Target, a bacterial ribonuclease HI family protein: MKAFIDGASRGNPGPASTGVQLLDDSGAVLKEHGRTLGVQTNNVAEYEALLDALRLAKDLGATELLVHSDSLLLVKQVQGEYRVKNAGLALLKAKAAALIREFSVVKLVHVRRELNKDADRLANMALDGTPI

Starting binder, an 82-residue minibinder: RISDEELEELYKAASKYPELEDKFIDLLEGGASDAALMELGRLINAYERRKDDPELREAFRRALKSYKGSSSAEEFLAAFDQ

In silico complex, binder last:
């Protein structure tokens, strides 16, 4: 199973949301999701989008997940290459680690923003109140 | 616009010195602009050019503790080189 995730924040901090697209291995869309977060930073929204993807993928019965994110900080911090100094982000990383342990395999890959447009669209649709 | 490759190279350069690594993480966690990250790159390059002068390295480390990231790297380096 593949996930594309994005966190949006209008003002950073500002009105924030998650966008998540789940695909099967053939590239067919399994799930599209968006959730509002109230006022949050972009980095919090990126972590919340990861949590949403892990929960949704688990609910669909996935045991292996490839997560695509355009946040270098998220990918590097979850992989353990970059330290986490912010206490709020550390709590979110700990929650992600707990969910990741429930899978056989979770991999995170950093992708360019241009390759993450569907997740960005879903995050913005949530903020705009547009039905998904 | 800083590319993903440039950002990874910036991290690799910053990670050689604990105080610069801390600044890199602080900037990313704080949502710093590409311009602020490029300014960090100039600071690292200035530091590397002076790495063989222990007095300048120590002066740079002390000055970096007071650098809030709100001042440009050019202003910081201009004040330091005087």
């Amino acid at each position: 199973m593949k996930a594309f995730i994005d966190g949006a924040s209008r003002g950073n901090p500002g009105p924030a949301s998650t966008g998540v697209q789940l695909l099967d291995d053939s590239g067919a869309v399994l799930k599209e999701h968006g959730r509002t977060l109230g006022v949050q930073t972009n980095n919090v929204a990126e972590y919340e989008a990861l949590l949403d993807a892990l929960r949704l993928a688990k609910d669909l019965g996935a045991t292996e997940l490839l997560v695509h994110s355009d946040s270098l900080l998220l990918v590097k911090q979850v992989q353990g290459e970059y330290r986490v100094k912010n206490a709020g982000l550390a709590l979110l990383k700990a929650k992600a680690a707990a969910l990741i342990r429930e899978f056989s395999v979770v991999k995170l890959v950093h992708v360019r923003r241009e390759l993450n447009k569907d997740a960005d669209r879903l995050a913005n649709m949530a903020l705009d109140g547009t039905p998904i | 616009r800083i590319s993903d490759e440039e950002l990874e190279e910036l991290y690799k350069a910053a990670s050689k010195y604990p105080e610069l690594e801390d600044k890199f993480i602080d900037l990313l966690e704080g949502g710093a602009s590409d311009a602020a990250l490029m300014e960090l790159g100039r600071l690292i390059n200035a530091y590397e050019r002076r790495k063989d002068d222990p007095e300048l390295r120590e002066a740079f480390r002390r000055a970096l503790k007071s650098y809030k990231g709100s001042s440009s790297a050019e202003e910081f380096l201009a004040a330091f080189d005087q």

The site on the target combines helix residues (Asn43, Leu72, Leu73, Lys76, Gln77, Leu89), a loop from Glu81 to Asn86, and His110 on a strand. The binder meets it with its first two helices. All structures here are computed, and binding changes reflect a model's assessment of each interface, not a measurement.

Each variant is compared with the baseline, the best design so far, initially the starting binder. Swapped residues always belong to the binder.

Does methionine in place of Ile25 favour binding or disfavour it?

Result: It is predicted to disfavour it. Ile25, in helix 2, rests against the target's Tyr82 and Lys85. Methionine keeps both contacts and adds Arg83, so lost contacts are not the explanation. A compact, branched side chain may suit this spot better than a flexible one.

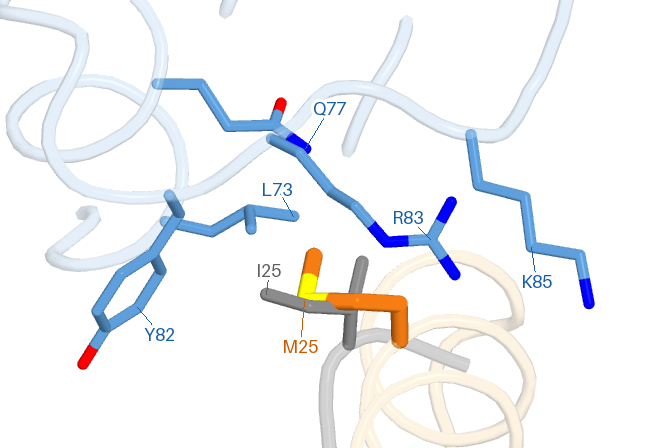
Methionine in place of Ile25 near the target's Tyr82, Arg83 and Lys85, with the old side chain grey, the new one orange and target residues blue. Dashes in these pictures mark polar contacts in a single prediction; the description keeps to bonds found in a majority of the models.

What does arginine in place of Glu8 do to affinity for the target?

Result: Predicted affinity falls. Glu8, in helix 1, lies against the target's Lys76 and forms a salt bridge with it. Arginine puts a positive charge beside that lysine, probably turning attraction into repulsion.

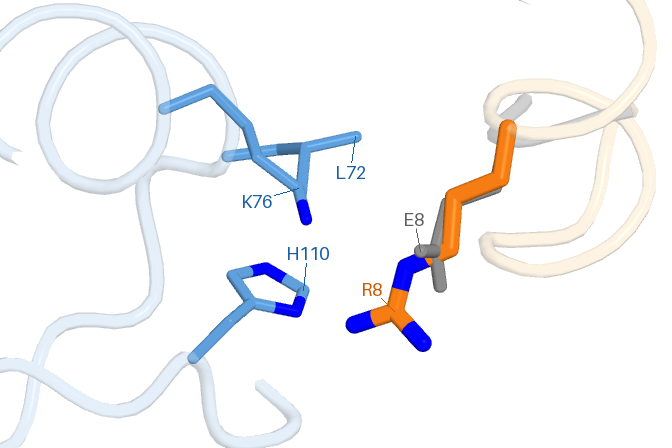
Arginine in place of Glu8, with the target's Leu72, Lys76 and His110.

How would you rate proline in place of Asp22?

Result: Most likely harmful to predicted binding. The salt bridge from helix 2 to the target's Arg83 disappears. Proline touches the target's Lys85 and the binder's Ile25 now reaches Arg83, but these contacts apparently do not compensate. Proline may also strain the helix.

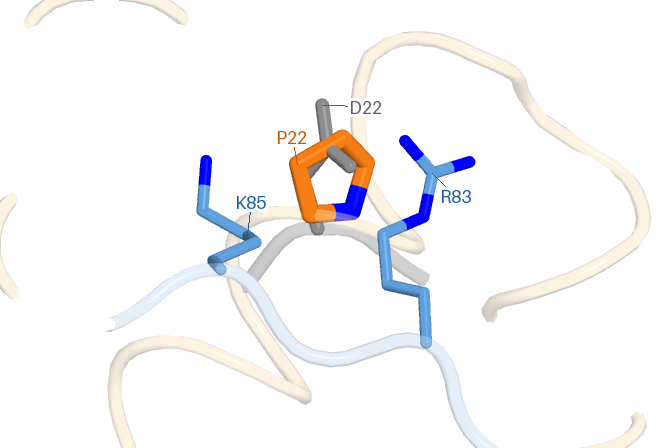
Proline in place of Asp22, with the target's Arg83 and Lys85.

Do isoleucine in place of Leu7, arginine in place of Leu28 and lysine in place of Glu29 together favour binding or disfavour it?

Result: They strongly disfavour it in the model, which cannot place the binder reliably. In the baseline, Leu7 touches the target's Leu72, and Leu28 sits against Leu73 and Tyr82. The binder's Glu29 hydrogen-bonds to the target's Gln77 and the backbone of Lys85 and Asn86. Positive charges plausibly suit neither the greasy patch nor those polar partners, though no single swap can be blamed.

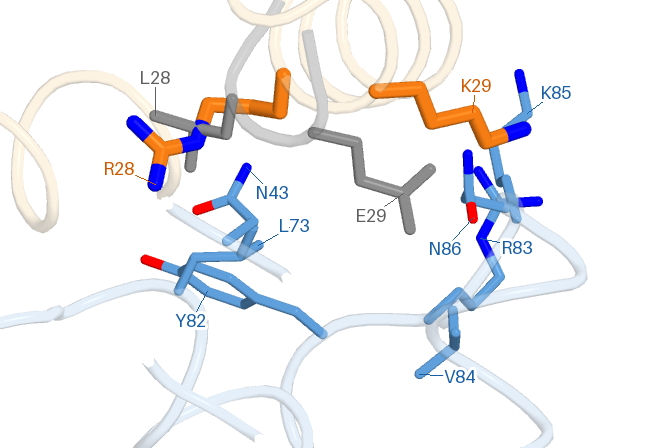
Arginine in place of Leu28 and lysine in place of Glu29, overlaid on the baseline pose near the target's Asn43, Leu73, Tyr82 and Lys85.

What do valine in place of Tyr11 and histidine in place of Glu29 do to affinity?

Result: Predicted affinity drops sharply, and the binder's position becomes uncertain. Tyr11, in helix 1, hydrogen-bonds to the backbone of the target's Glu81 and leans on Tyr82. Valine is short and has no hydroxyl, while histidine is a poor mimic of Glu29's carboxylate. Either change could be responsible.

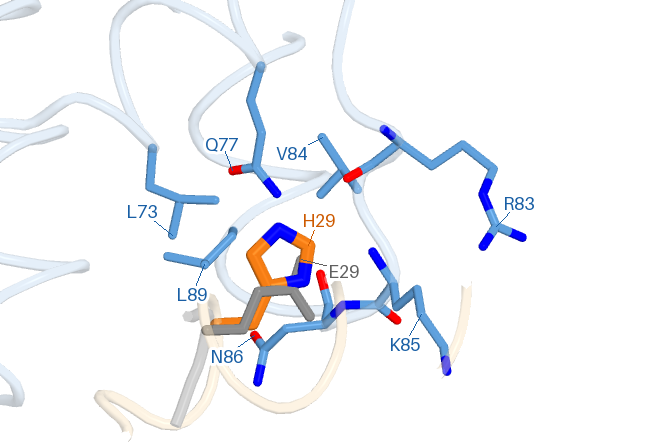
Histidine in place of Glu29, overlaid on the baseline pose near the target's Gln77, Lys85, Asn86 and Leu89.

How would you rate methionine in place of Glu8 with serine in place of Gly31?

Result: Most likely very harmful, as the prediction yields no dependable binding arrangement. Methionine cannot form the salt bridge to the target's Lys76. Gly31, in a loop, only grazes the target's Asn12 and Asn43. The lost charge is a plausible cause, but serine may contribute.

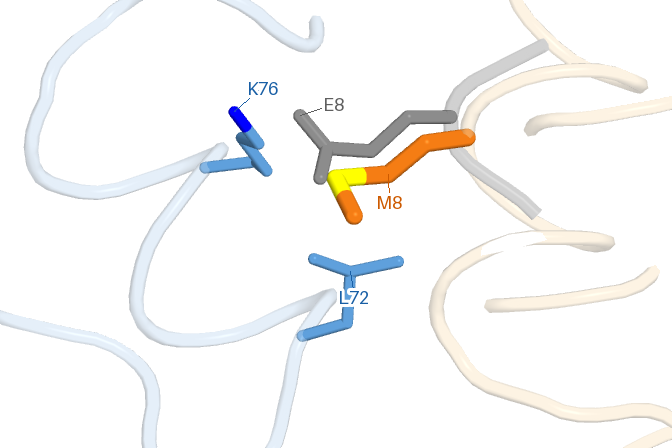
Methionine in place of Glu8, with the target's Leu72 and Lys76.

Does glycine in place of Leu7 favour binding or disfavour it?

Result: Neither, the prediction suggests. Helix 1 loses this contact with the target's Leu72, and glycine merely brushes Tyr82. The leucine's contact seems dispensable, but with no gain the baseline stands.

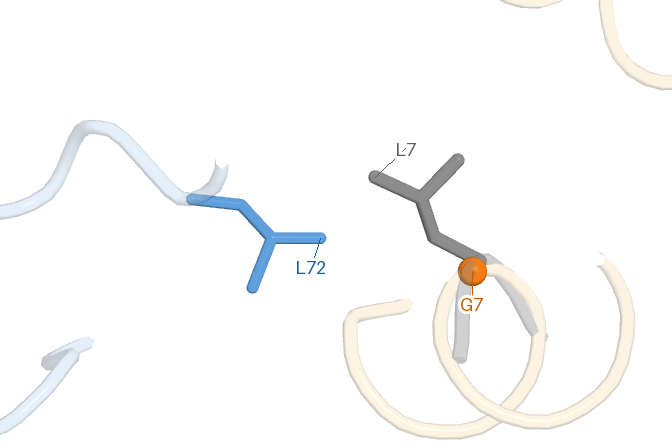
Glycine in place of Leu7, with the target's Leu72.

What do threonine in place of Asp4, histidine in place of Asp22 and tyrosine in place of Asp26 do to affinity?

Result: They lower predicted affinity. The three aspartates supply a hydrogen bond to the target's His110 and salt bridges to Arg83 and Lys85, respectively. Without them the binder settles differently: threonine meets the target's Lys95 and Leu99, and the other two find no lasting partner. The acids may jointly set the binder's orientation.

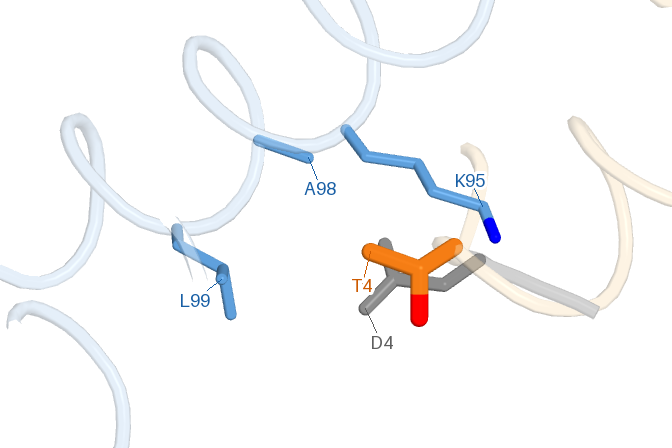
Threonine in place of Asp4 near the target's Lys95, Ala98 and Leu99, with the old binder overlaid on the new pose.

How would you rate alanine in place of Gly31?

Result: Most likely neutral for predicted binding. Alanine keeps a faint contact with the target's Asn12 and loses the one with Asn43. This edge of the interface seems to tolerate a methyl group, and the baseline stays.

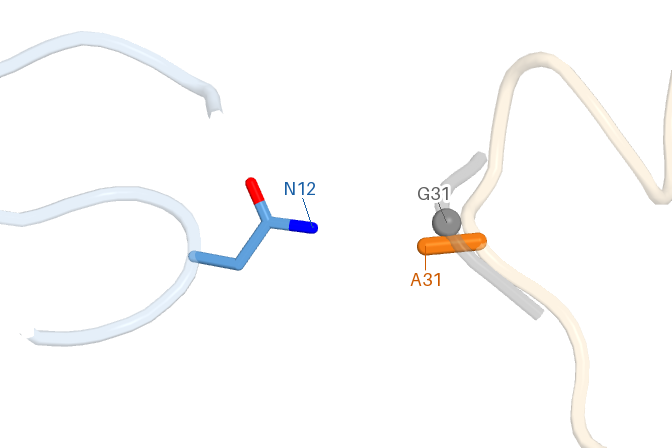
Alanine in place of Gly31, with the target's Asn12.

Does arginine in place of Asp4 favour binding or disfavour it?

Result: It is predicted to disfavour it heavily, leaving no trustworthy placement. Asp4, early in helix 1, nestles against the target's His110 and hydrogen-bonds to it. A long, positive side chain probably breaks that pairing and may be repelled by the target's nearby Arg112.

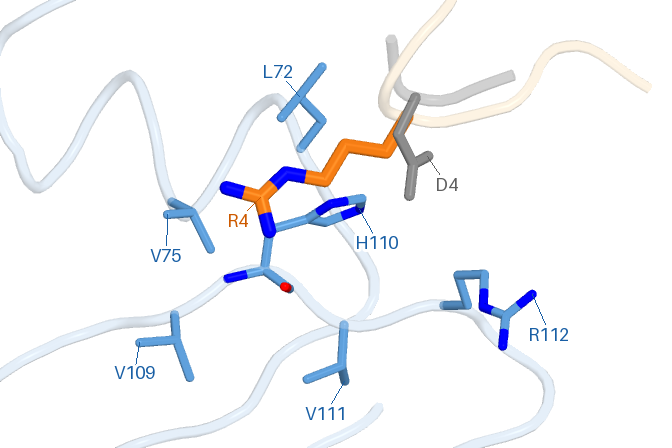
Arginine in place of Asp4, overlaid on the baseline pose near the target's Leu72, His110 and Arg112.

What do aspartate in place of Glu39, phenylalanine in place of Leu43 and valine in place of Phe76 do to affinity?

Result: They raise predicted affinity, and this variant becomes the baseline. Positions 39 and 43 lie in helix 3 and position 76 in helix 5. None holds a contact with the target before or after, so contacts do not explain the gain. Together they may adjust the binder's internal packing.

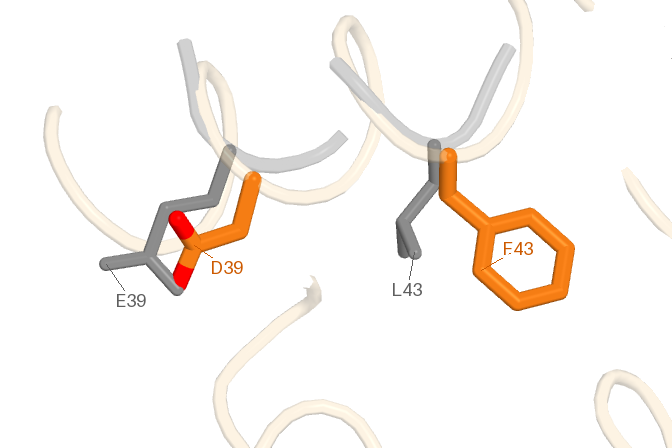
Aspartate in place of Glu39 and phenylalanine in place of Leu43, with no target residue close enough to draw.

How would you rate methionine in place of Leu28 with asparagine in place of Asp81?

Result: Most likely beneficial to predicted binding, and both swaps join the baseline. Methionine, in helix 2, keeps the backbone hydrogen bond to the target's Asn43 and the contact with Leu73, but gives up Tyr82. Its flexible, nonpolar chain may fit this patch well. Position 81, in helix 5, stays off the interface, yet its share of the gain cannot be separated.

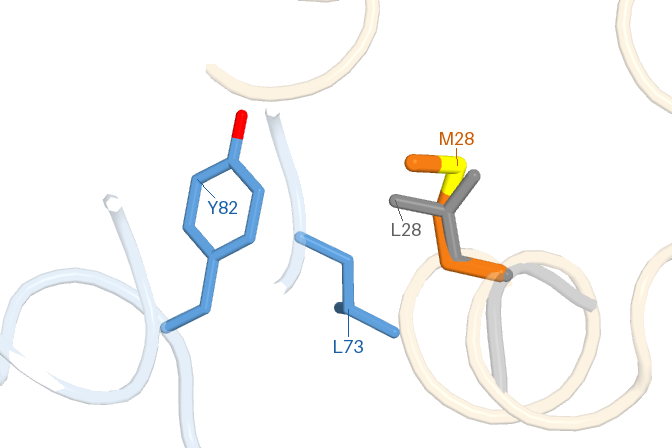
Methionine in place of Leu28, with the target's Leu73 and Tyr82.

Does phenylalanine in place of Leu37 favour binding or disfavour it?

Result: It is predicted to favour it, and is carried forward too. Neither side chain at this helix 3 position engages the target, but the binder's Met28 now reaches the target's Leu72. The larger ring may act from behind, nudging helix 2 into a closer fit.

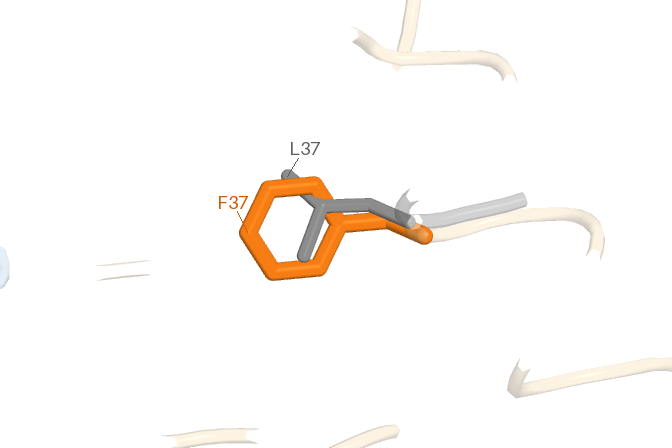
Phenylalanine in place of Leu37, with no target residue within drawing range.

What do glutamate in place of Pro18, valine in place of Ile44 and glycine in place of Ser70 do to affinity?

Result: Nothing meaningful; predicted affinity holds steady and the baseline is unchanged. These positions, in helix 2, helix 3 and a loop, have no persistent target partner before or after.

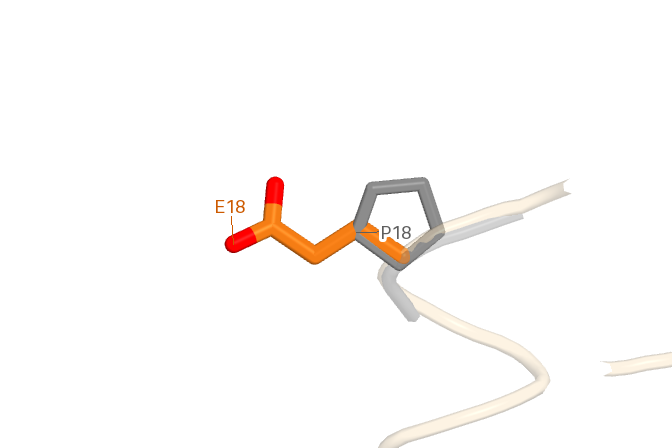
Glutamate in place of Pro18, with no target residue near enough to show.

How would you rate leucine in place of Tyr11 with glutamine in place of Glu29?

Result: Most likely very harmful, with the model unable to settle on a complex. Leucine cannot hydrogen-bond to the backbone of the target's Glu81. Glutamine keeps glutamate's shape but lacks its charge, and may engage the backbone of the target's Lys85 and Asn86 less well. The two effects cannot be told apart.

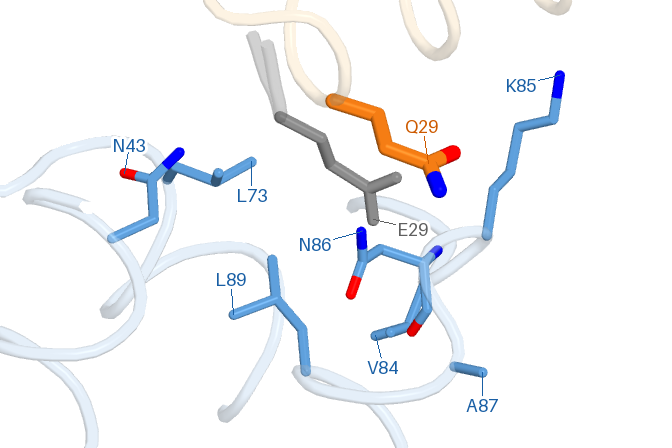
Glutamine in place of Glu29, overlaid on the baseline pose near the target's Asn43, Lys85, Asn86 and Leu89.

Does alanine in place of Leu20 favour binding or disfavour it?

Result: Neither, it seems from the prediction. Although it lies in helix 2, position 20 does not engage the target with either side chain. The baseline keeps leucine.

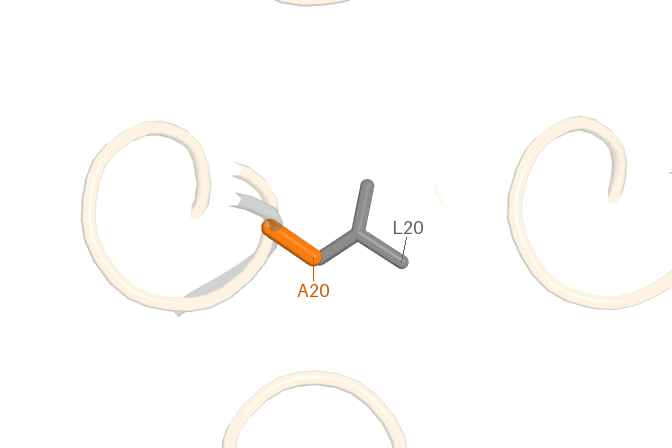
Alanine in place of Leu20, with no target residue close enough to draw.

What do glutamate in place of Pro18 and aspartate in place of Ser72 do to affinity?

Result: Predicted affinity is essentially unchanged, and neither swap is kept. Glutamate only skims the target's Arg83, without forming a salt bridge, while loop position 72 stays off the interface.

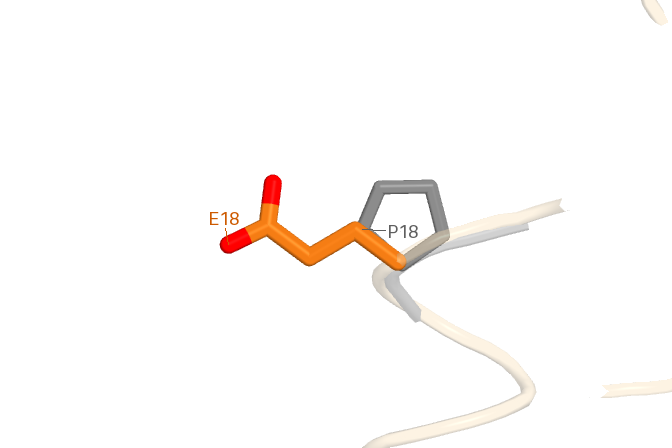
Glutamate in place of Pro18, with no target residue within drawing range.

The best design overall carries Met28, Phe37, Asp39, Phe43, Val76 and Asn81: RISDEELEELYKAASKYPELEDKFIDLMEGGASDAAFMDLGRFINAYERRKDDPELREAFRRALKSYKGSSSAEEVLAAFNQ

Its interface is confidently modelled, and its predicted binding is far better than the starting binder's. Only Met28 among the swapped residues contacts the target.

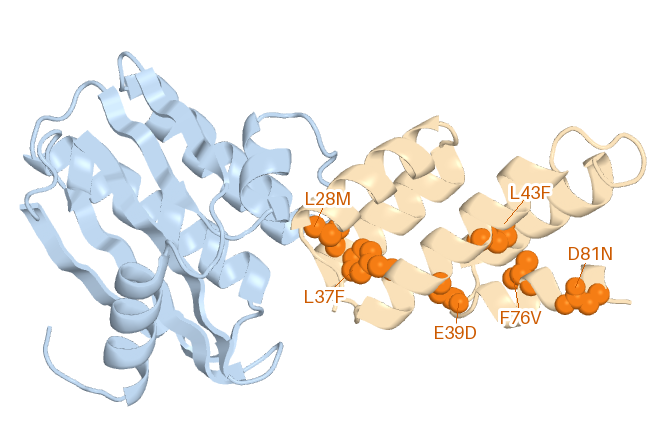
The final complex, with the target pale blue, the binder pale orange and side chains that differ from the start as orange spheres.

For this target, the predictions favour acidic binder residues facing its histidine and basic side chains: Asp4 at His110, Glu8 at Lys76, Asp22 at Arg83 and Asp26 at Lys85. They also favour keeping the hydrogen bonds that the binder's Glu29 and Tyr11 make to the target's loop backbone. The evidence for Tyr11, Asp26 and Glu29 comes only from combined swaps.

The target's Leu72, Leu73 and Tyr82 are best met by nonpolar side chains, supplied by the binder's Phe24, Ile25 and Met28, with isoleucine preferred to methionine at 25. Positions 7 and 31 appear more forgiving, and changes behind the interface, such as Phe37, can help. The predictions argue against positive charge at binder positions 4 and 8, proline at 22, and stripping away the acids and hydrogen-bonding groups that appear to hold the binder in place.